# Mutating a nanobody against a Selenomonas AP2 domain protein

The surface this nanobody covers on its target, an AP2 domain protein from Selenomonas, spans a helix, nearby strands and adjoining loops. It is largely aromatic and aliphatic, with a few charges.

Target: MMYEDEVGTVYYVAPDGKSAKGRLRYSVYYADQGQTPEVLIGAYPTKKDALDRLEAWARLYDWQRIE

Starting nanobody: QVQLVESGGGPVEAGGSLRLSCAASGRIAKIQLAAWFRQAPGKEREFLSVLTVLDGSASIADSVKGRFTMSRDPAKITVYLQMNGLKPEDTAVYYCAALYSDDLSIASRPEAYNDWGQGTQVTVSS

Here is the predicted structure of the unmutated complex.
């Protein structure tokens, strides 16, 4: 699941470190065209938490879903 | 980075109204909370209101509750402070600020905020 804004920045969820119990954490990342991805916001305890945030932002800023 | 620019300040008579705007540019998707503060001469910055960008909900400080309201533009790059029933003691520089965390428990602390505007002067005459 990936979104793109009007200037071509892409947004997606990917792993970002681990909890103290070793479970993966997840963040929303962004990548400008031709640039290395960076964390936008996170880290969240579950992939669902991060995906819910990504979808909420995409609705707020009217980002386009891409694959 | 995020850049914030306040506007809409100026002179106003007591009892009057003003609407302040804060336009954001740059990496605006980082902004989770937007807030208004003010600073009168010789005083520390005073928290006025905070808005959760994601859902548009806002909290208003007790000192201005009932007179001030905070909202955002549907386009999401501008937030507003509507000020009604203005008094001479509302005279101050008004600042907007952006916080990259959605933690409301720190929202009243100026030191928590990541970016600040330059401020807009509001002067209320009697």
């Amino acid at each position: 699941m990936m979104y793109e804004d009007e200037v071509g920045t892409v947004y997606y969820v990917a792993p970002d470190g681990k909890s103290a119990k070793g479970r993966l954490r997840y963040s929303v990342y962004y990548a400008d065209q031709g640039q290395t991805p960076e964390v936008l916001i996170g880290a969240y305890p579950t992939k669902k938490d991060a995906l819910d945030r990504l979808e909420a932002w995409a609705r707020l800023y009217d980002w386009q879903r891409i694959e | 980075q995020v850049q914030l620019v306040e506007s809409g300040g100026g002179p106003v008579e007591a009892g009057g109204s003003l609407r302040l705007s804060c336009a954001a540019s740059g990496r605006i998707a980082k902004i989770q909370l937007a807030a208004w503060f003010r600073q009168a001469p010789g005083k520390e910055r005073e928290f006025l209101s905070v808005l959760t960008v994601l859902d548009g909900s806002a909290s208003i400080a007790d000192s201005v509750k009932g007179r001030f309201t905070m909202s955002r533009d549907p386009a999401k790059i501008t937030v507003y402070l509507q000020m009604n029933g203005l008094k001479p003691e509302d005279t101050a520089v008004y600042y907007c600020a952006a916080l990259y965390s959605d933690d409301l428990s720190i929202a009243s602390r100026p030191e928590a905020y990541n970016d600040w505007g330059q401020g807009t002067q509001v002067t209320v005459s009697s």

Numbering runs sequentially along each chain, not by an antibody scheme. All structures and binding effects here are computed rather than measured, so they may be mistaken. Each mutant is built on and compared with the reference, the best design so far. Mutations are always in the binder.

## R27->M and L54->F

In CDR1, R27 lies against target Y30 and forms a salt bridge with target D32. In CDR2, L54 rests on the target's helical A56 and W57.

Think of this pair as a predicted downgrade to binding. The mutant has no reliable pose, but methionine cannot keep the salt bridge, and phenylalanine may crowd the helix.

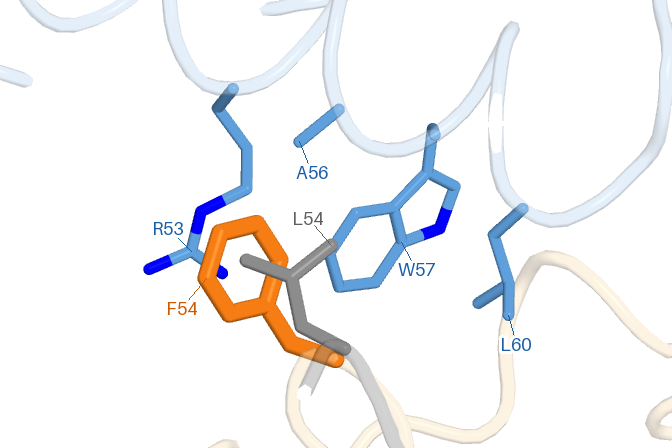
L54->F near target R53, A56, W57 and L60, with the old side chain gray, the new one orange and target residues blue. Throughout, dashed lines are the polar contacts of just the one model drawn; the description keeps to bonds found in a majority of the models.

## R27->H and A29->F

R27 again gives up its salt bridge, while A29, also in CDR1, starts out against target L40 and W63.

This mutant is predicted to bind better and becomes the reference. H27 hydrogen-bonds to target D32, and F29 nestles among target Y11, Y30, L40, Y61 and W63. The ring plausibly fills hydrophobic space that alanine leaves empty, though neither mutation is tested alone.

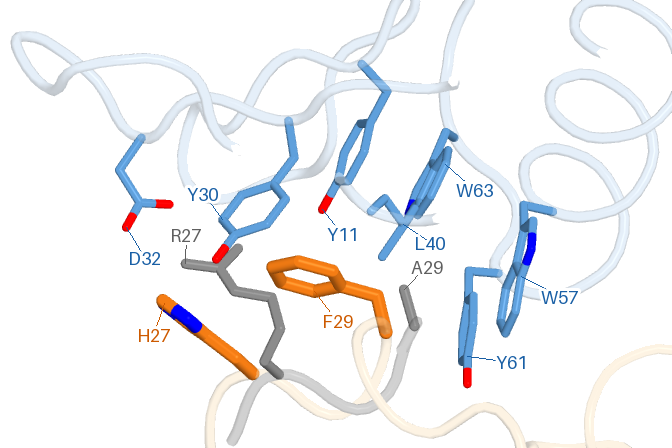
A29->F and R27->H with target Y11, Y30, D32, L40, W57, Y61 and W63.

## H27->Y, I28->S and V53->R

H27 hydrogen-bonds to target D32, its neighbor I28 leans on target Y61, and V53 in CDR2 meets target W57.

Judged against the reference, the predicted hold is far looser, with no dependable placement. Serine sheds hydrophobic surface, arginine brings charge to a greasy contact, and tyrosine may not reproduce histidine's bond geometry.

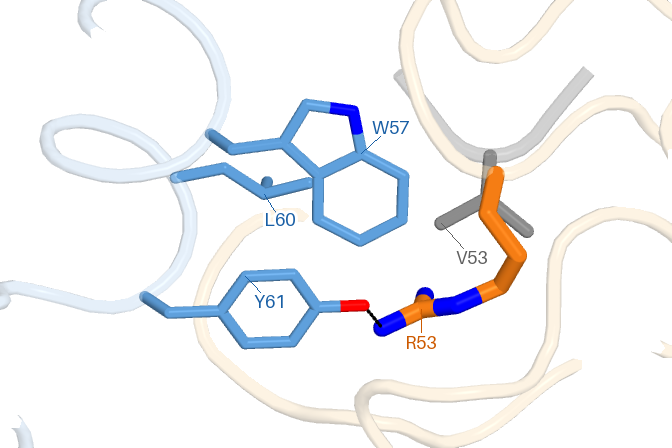
V53->R beside target W57, L60 and Y61.

## K30->L, V53->L and D102->S

K30 in CDR1 grazes target Y30 and L40, V53 sits on target W57, and D102 in CDR3 forms a salt bridge with target R53.

The model suggests much lower affinity and settles on no pose. Losing the charge pair is an obvious suspect, although leucine may also fit poorly at binder position 53.

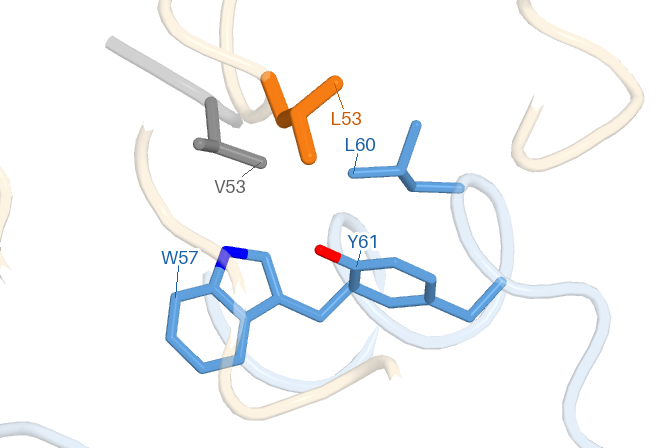
V53->L beside target W57, L60 and Y61.

## I31->E and Y100->F

Both residues are peripheral: I31 in CDR1 brushes target W57, and Y100 in CDR3 brushes target L40.

With these mutations, the modelled complex seems far more loosely bound, and its geometry is uncertain. Such light contacts explain little. Perhaps I31 supports the loop from within, where a charge would be costly.

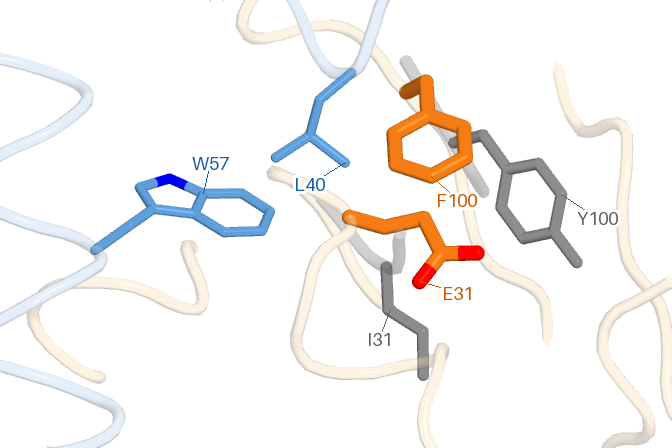
Y100->F and I31->E with target L40 and W57.

## I28->P and F29->Y

I28 contacts target Y61, and F29 occupies the target's aromatic cluster around L40.

Think of this as a large predicted downgrade, with no trustworthy pose to inspect. Proline restricts the backbone and could bend CDR1, while tyrosine's hydroxyl may lack a partner in the cluster.

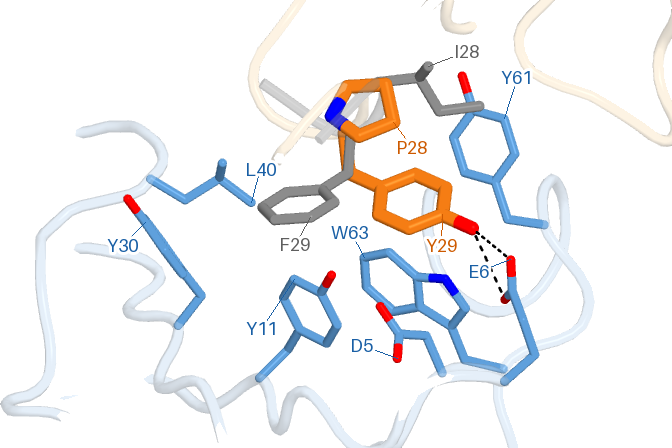
F29->Y and I28->P with target D5, E6, Y11, Y30, L40, Y61 and W63.

## I31->L and Q32->Y

I31 only skims target W57. Its neighbor Q32 lies against target I41 and W57 and, in this reference, hydrogen-bonds to target R53.

The mutant is expected to bind much worse, and its position is unresolved. Glutamine offers a slim chain with a polar tip, which a rigid ring may struggle to imitate. Leucine's different branching could also matter.

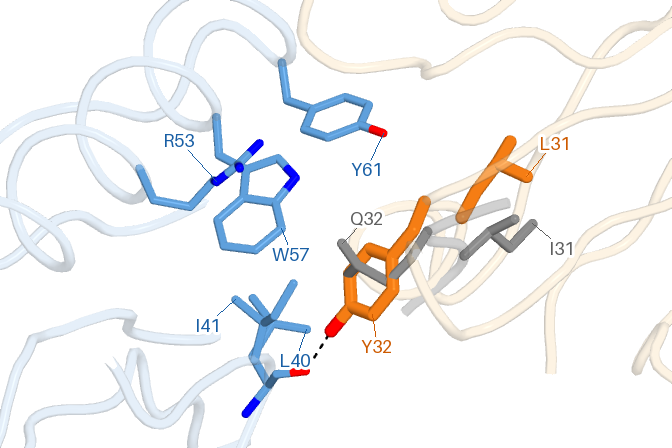
Q32->Y and I31->L with target L40, I41, R53, W57 and Y61.

## A58->T and P110->A

Neither A58 in CDR2 nor P110 in CDR3 makes lasting contact with the target.

Judged against the reference, the predicted hold is firmer, so both mutations carry forward. The new residues also stay off the target. Elsewhere, F29 gains a backbone hydrogen bond to target W57, and L54 loses touch with target A56. The loops may settle differently, but direct contacts don't explain the gain.

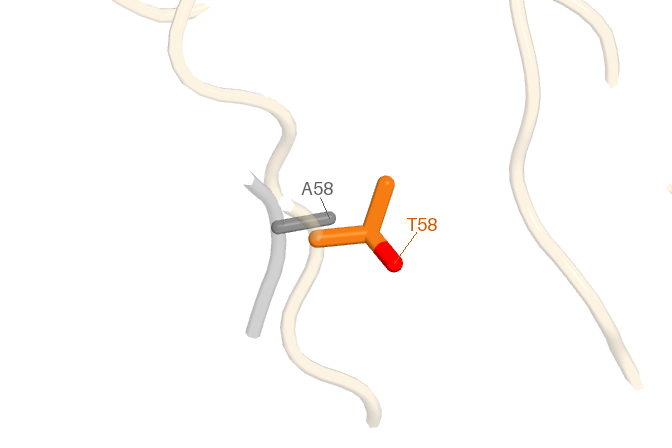
A58->T, with no target residue close enough to draw.

## H27->R and Q32->A

H27 bonds to target D32, while binder Q32 reaches target I41, W57 and R53.

The model suggests that affinity falls sharply, and it offers no convincing pose. Arginine pairs with target D32 in the starting design, so suspicion leans toward alanine, which is too short for glutamine's packing and cannot make its side-chain hydrogen bonds.

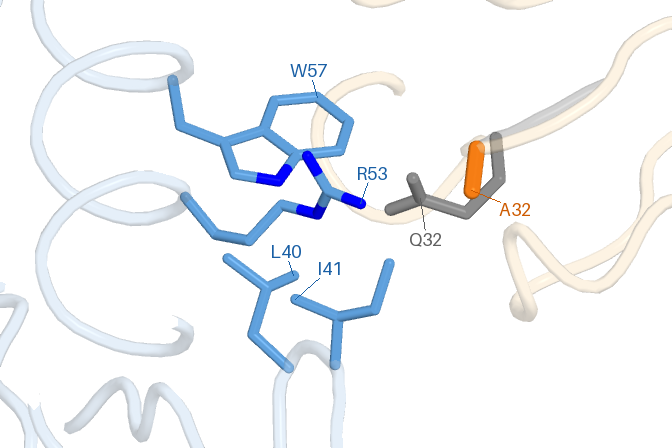
Q32->A with target L40, I41, R53 and W57.

## K30->L, Y100->R and S105->A

In this reference, K30 rests on target Y30, Y100 just reaches target I41, and S105 in CDR3 has no regular partner.

With these mutations, the modelled complex seems more tightly bound, and it becomes the reference. L30 covers target Y30 and L40, R100 grazes target L40 and I41, and A105 stays clear. Leucine plausibly suits this hydrophobic strand surface better than lysine, though the credit cannot be divided. Its earlier appearance in a weaker mutant probably says more about the accompanying V53->L and D102->S.

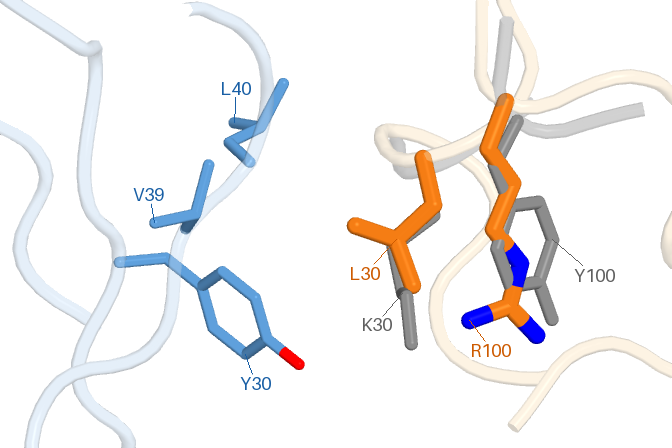
K30->L and Y100->R with target Y30, V39 and L40.

## H27->R, F29->A and L30->K

These restore the starting CDR1. H27 currently touches target Y30 and D32, F29 fills the aromatic cluster, and L30 covers target Y30 and L40.

Think of the reversion as a major predicted downgrade. No pose is credible, and the retained CDR2 and CDR3 mutations apparently cannot make up for the lost hydrophobic packing.

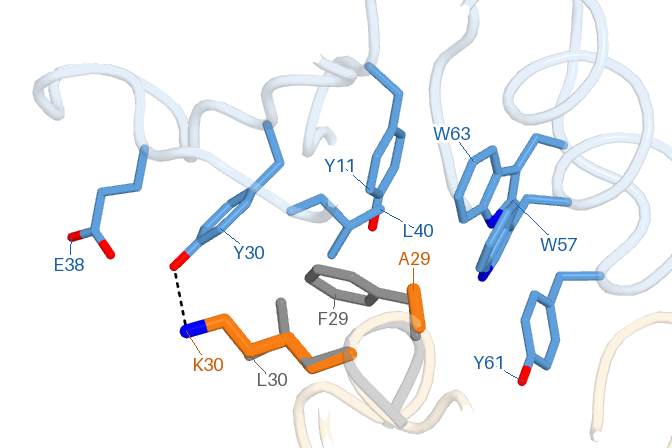
F29->A and L30->K with target Y11, Y30, E38, L40, W57, Y61 and W63.

## H27->R, L99->S and R100->Y

H27 contacts target Y30 and D32. In CDR3, L99 has no consistent target contact, and R100 skims target L40 and I41.

This mutant probably binds far worse, going by a prediction that cannot place it securely. R27 and Y100 both occur in earlier references, which hints that L99 supports the binder's own structure. However, every mutant that restores R27 fares badly, so arginine may no longer suit the altered loop.

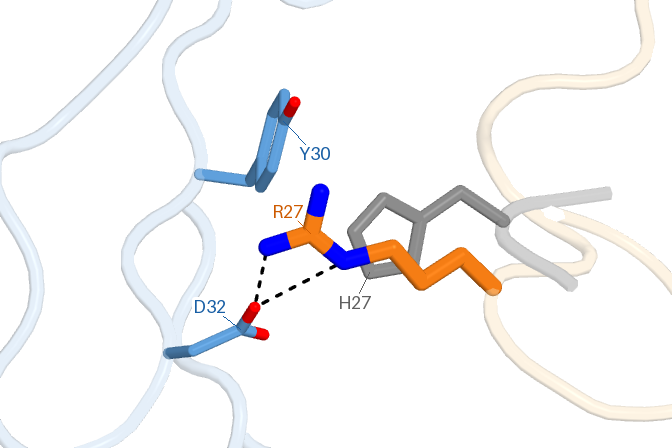
H27->R with target Y30 and D32.

## I28->F and F29->N

I28 sits against target Y61. F29 fills the aromatic cluster, and its backbone bonds to target W57.

Against the reference, the computed hold is much looser and the docking unclear. Small, polar asparagine is a poor stand-in for phenylalanine, and a ring one position earlier probably cannot reach the same space.

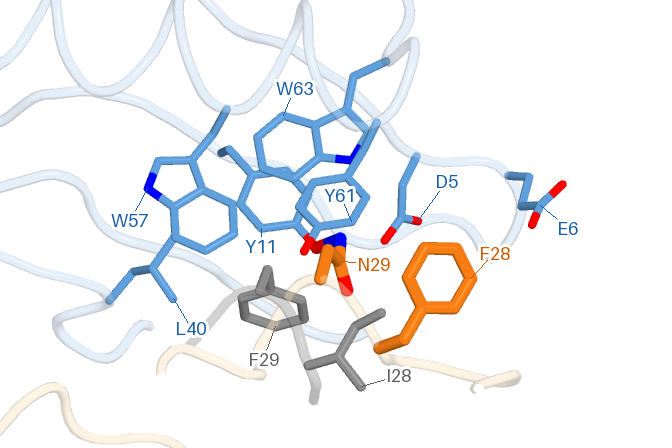
F29->N and I28->F with target D5, E6, Y11, L40, W57, Y61 and W63.

## V53->S and D102->I

Binder V53 touches target W57, and D102 pairs with target R53.

The model suggests far lower affinity, without a well-defined complex. Both mutations look mismatched: a hydroxyl replaces a hydrophobic contact, and a hydrocarbon replaces the partner of a positive charge.

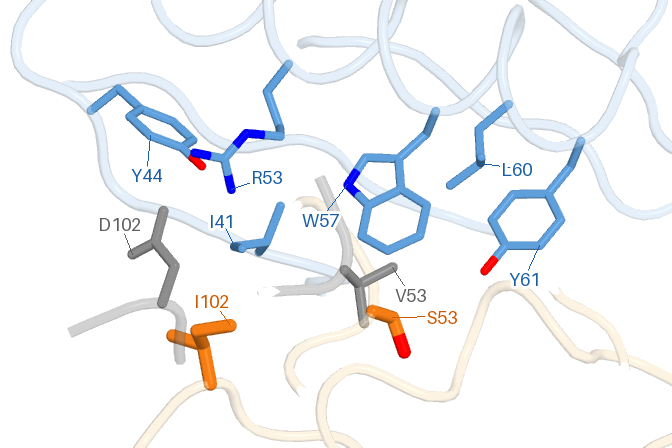
V53->S and D102->I with target I41, Y44, R53, W57, L60 and Y61.

## F29->V and Q32->W

F29 spans the target's aromatic cluster, while binder Q32 lies by target I41 and W57 and bonds to target R53.

With this pair, the predicted complex seems much more loosely bound, and no arrangement stands out. Both newcomers are hydrophobic, so shape may be the problem: valine likely underfills one site while tryptophan overfills the other.

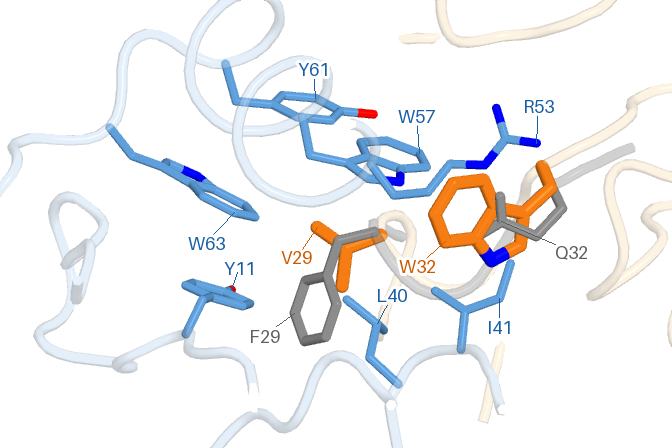
F29->V and Q32->W with target Y11, L40, I41, R53, W57, Y61 and W63.

## V53->T and L54->I

Both CDR2 residues press against target W57.

Think of these conservative swaps as a steep predicted downgrade, again without a reliable pose. Threonine trades a methyl for a hydroxyl, and isoleucine branches closer to the backbone. Packing around the tryptophan may be sensitive to either difference.

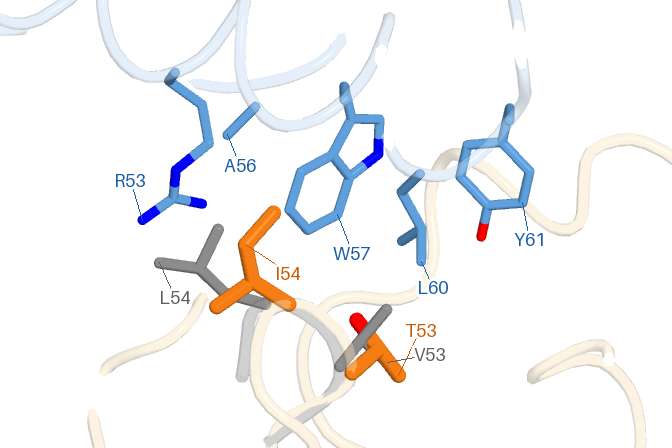
L54->I and V53->T, laid onto the earlier design's pose, with target R53, A56, W57, L60 and Y61.

## Q32->I and V53->W

Binder Q32 and V53 share target W57, and Q32 also contacts target I41 and R53.

The mutant is predicted to bind far worse, with its placement in doubt. Isoleucine cannot keep the side-chain hydrogen bond, and tryptophan may be too bulky for valine's spot.

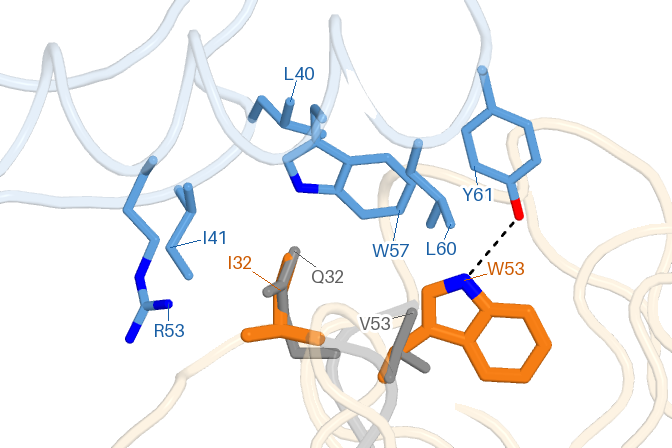
Q32->I and V53->W with target L40, I41, R53, W57, L60 and Y61.

## What this target wants from a binder

The best design carries R27->H, A29->F, K30->L, A58->T, Y100->R, S105->A and P110->A. It is predicted to bind far better than the start, with a confidently modelled interface.

Final nanobody: QVQLVESGGGPVEAGGSLRLSCAASGHIFLIQLAAWFRQAPGKEREFLSVLTVLDGSTSIADSVKGRFTMSRDPAKITVYLQMNGLKPEDTAVYYCAALRSDDLAIASRAEAYNDWGQGTQVTVSS

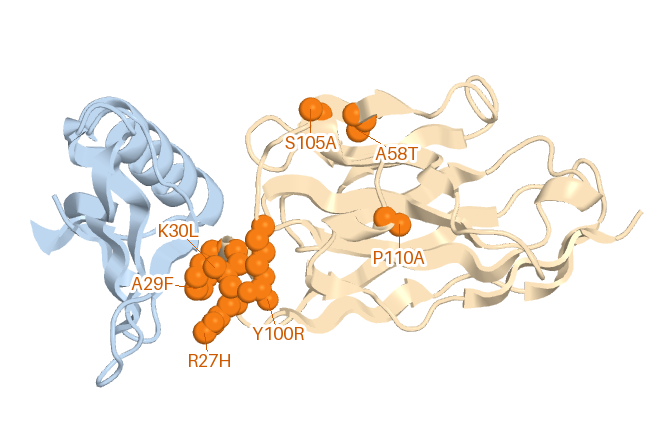
The whole final complex, with the target pale blue, the binder pale orange and side chains that differ from the start as orange spheres.

The predictions favor a hydrophobic CDR1 core: F29 in the cluster of target Y11, Y30, L40, Y61 and W63, flanked by I28 on target Y61 and L30 on target Y30 and L40. Against target W57, they favor the aliphatic V53 and L54, alongside the slim Q32.

They also favor polar partners for the target's charges: binder H27 for target D32, and binder Q32 and the acidic D102 for target R53.

Every substitution tried for binder I28, I31, Q32, V53, L54 or D102, and every replacement of F29, belongs to a mutant predicted to be weaker. Mutations always come in groups, so individual blame is an inference. Still, the predictions argue against shrinking F29 or making it polar, adding bulk or polarity beside target W57, and removing the partners of target R53, and they warn that even conservative swaps can be costly here.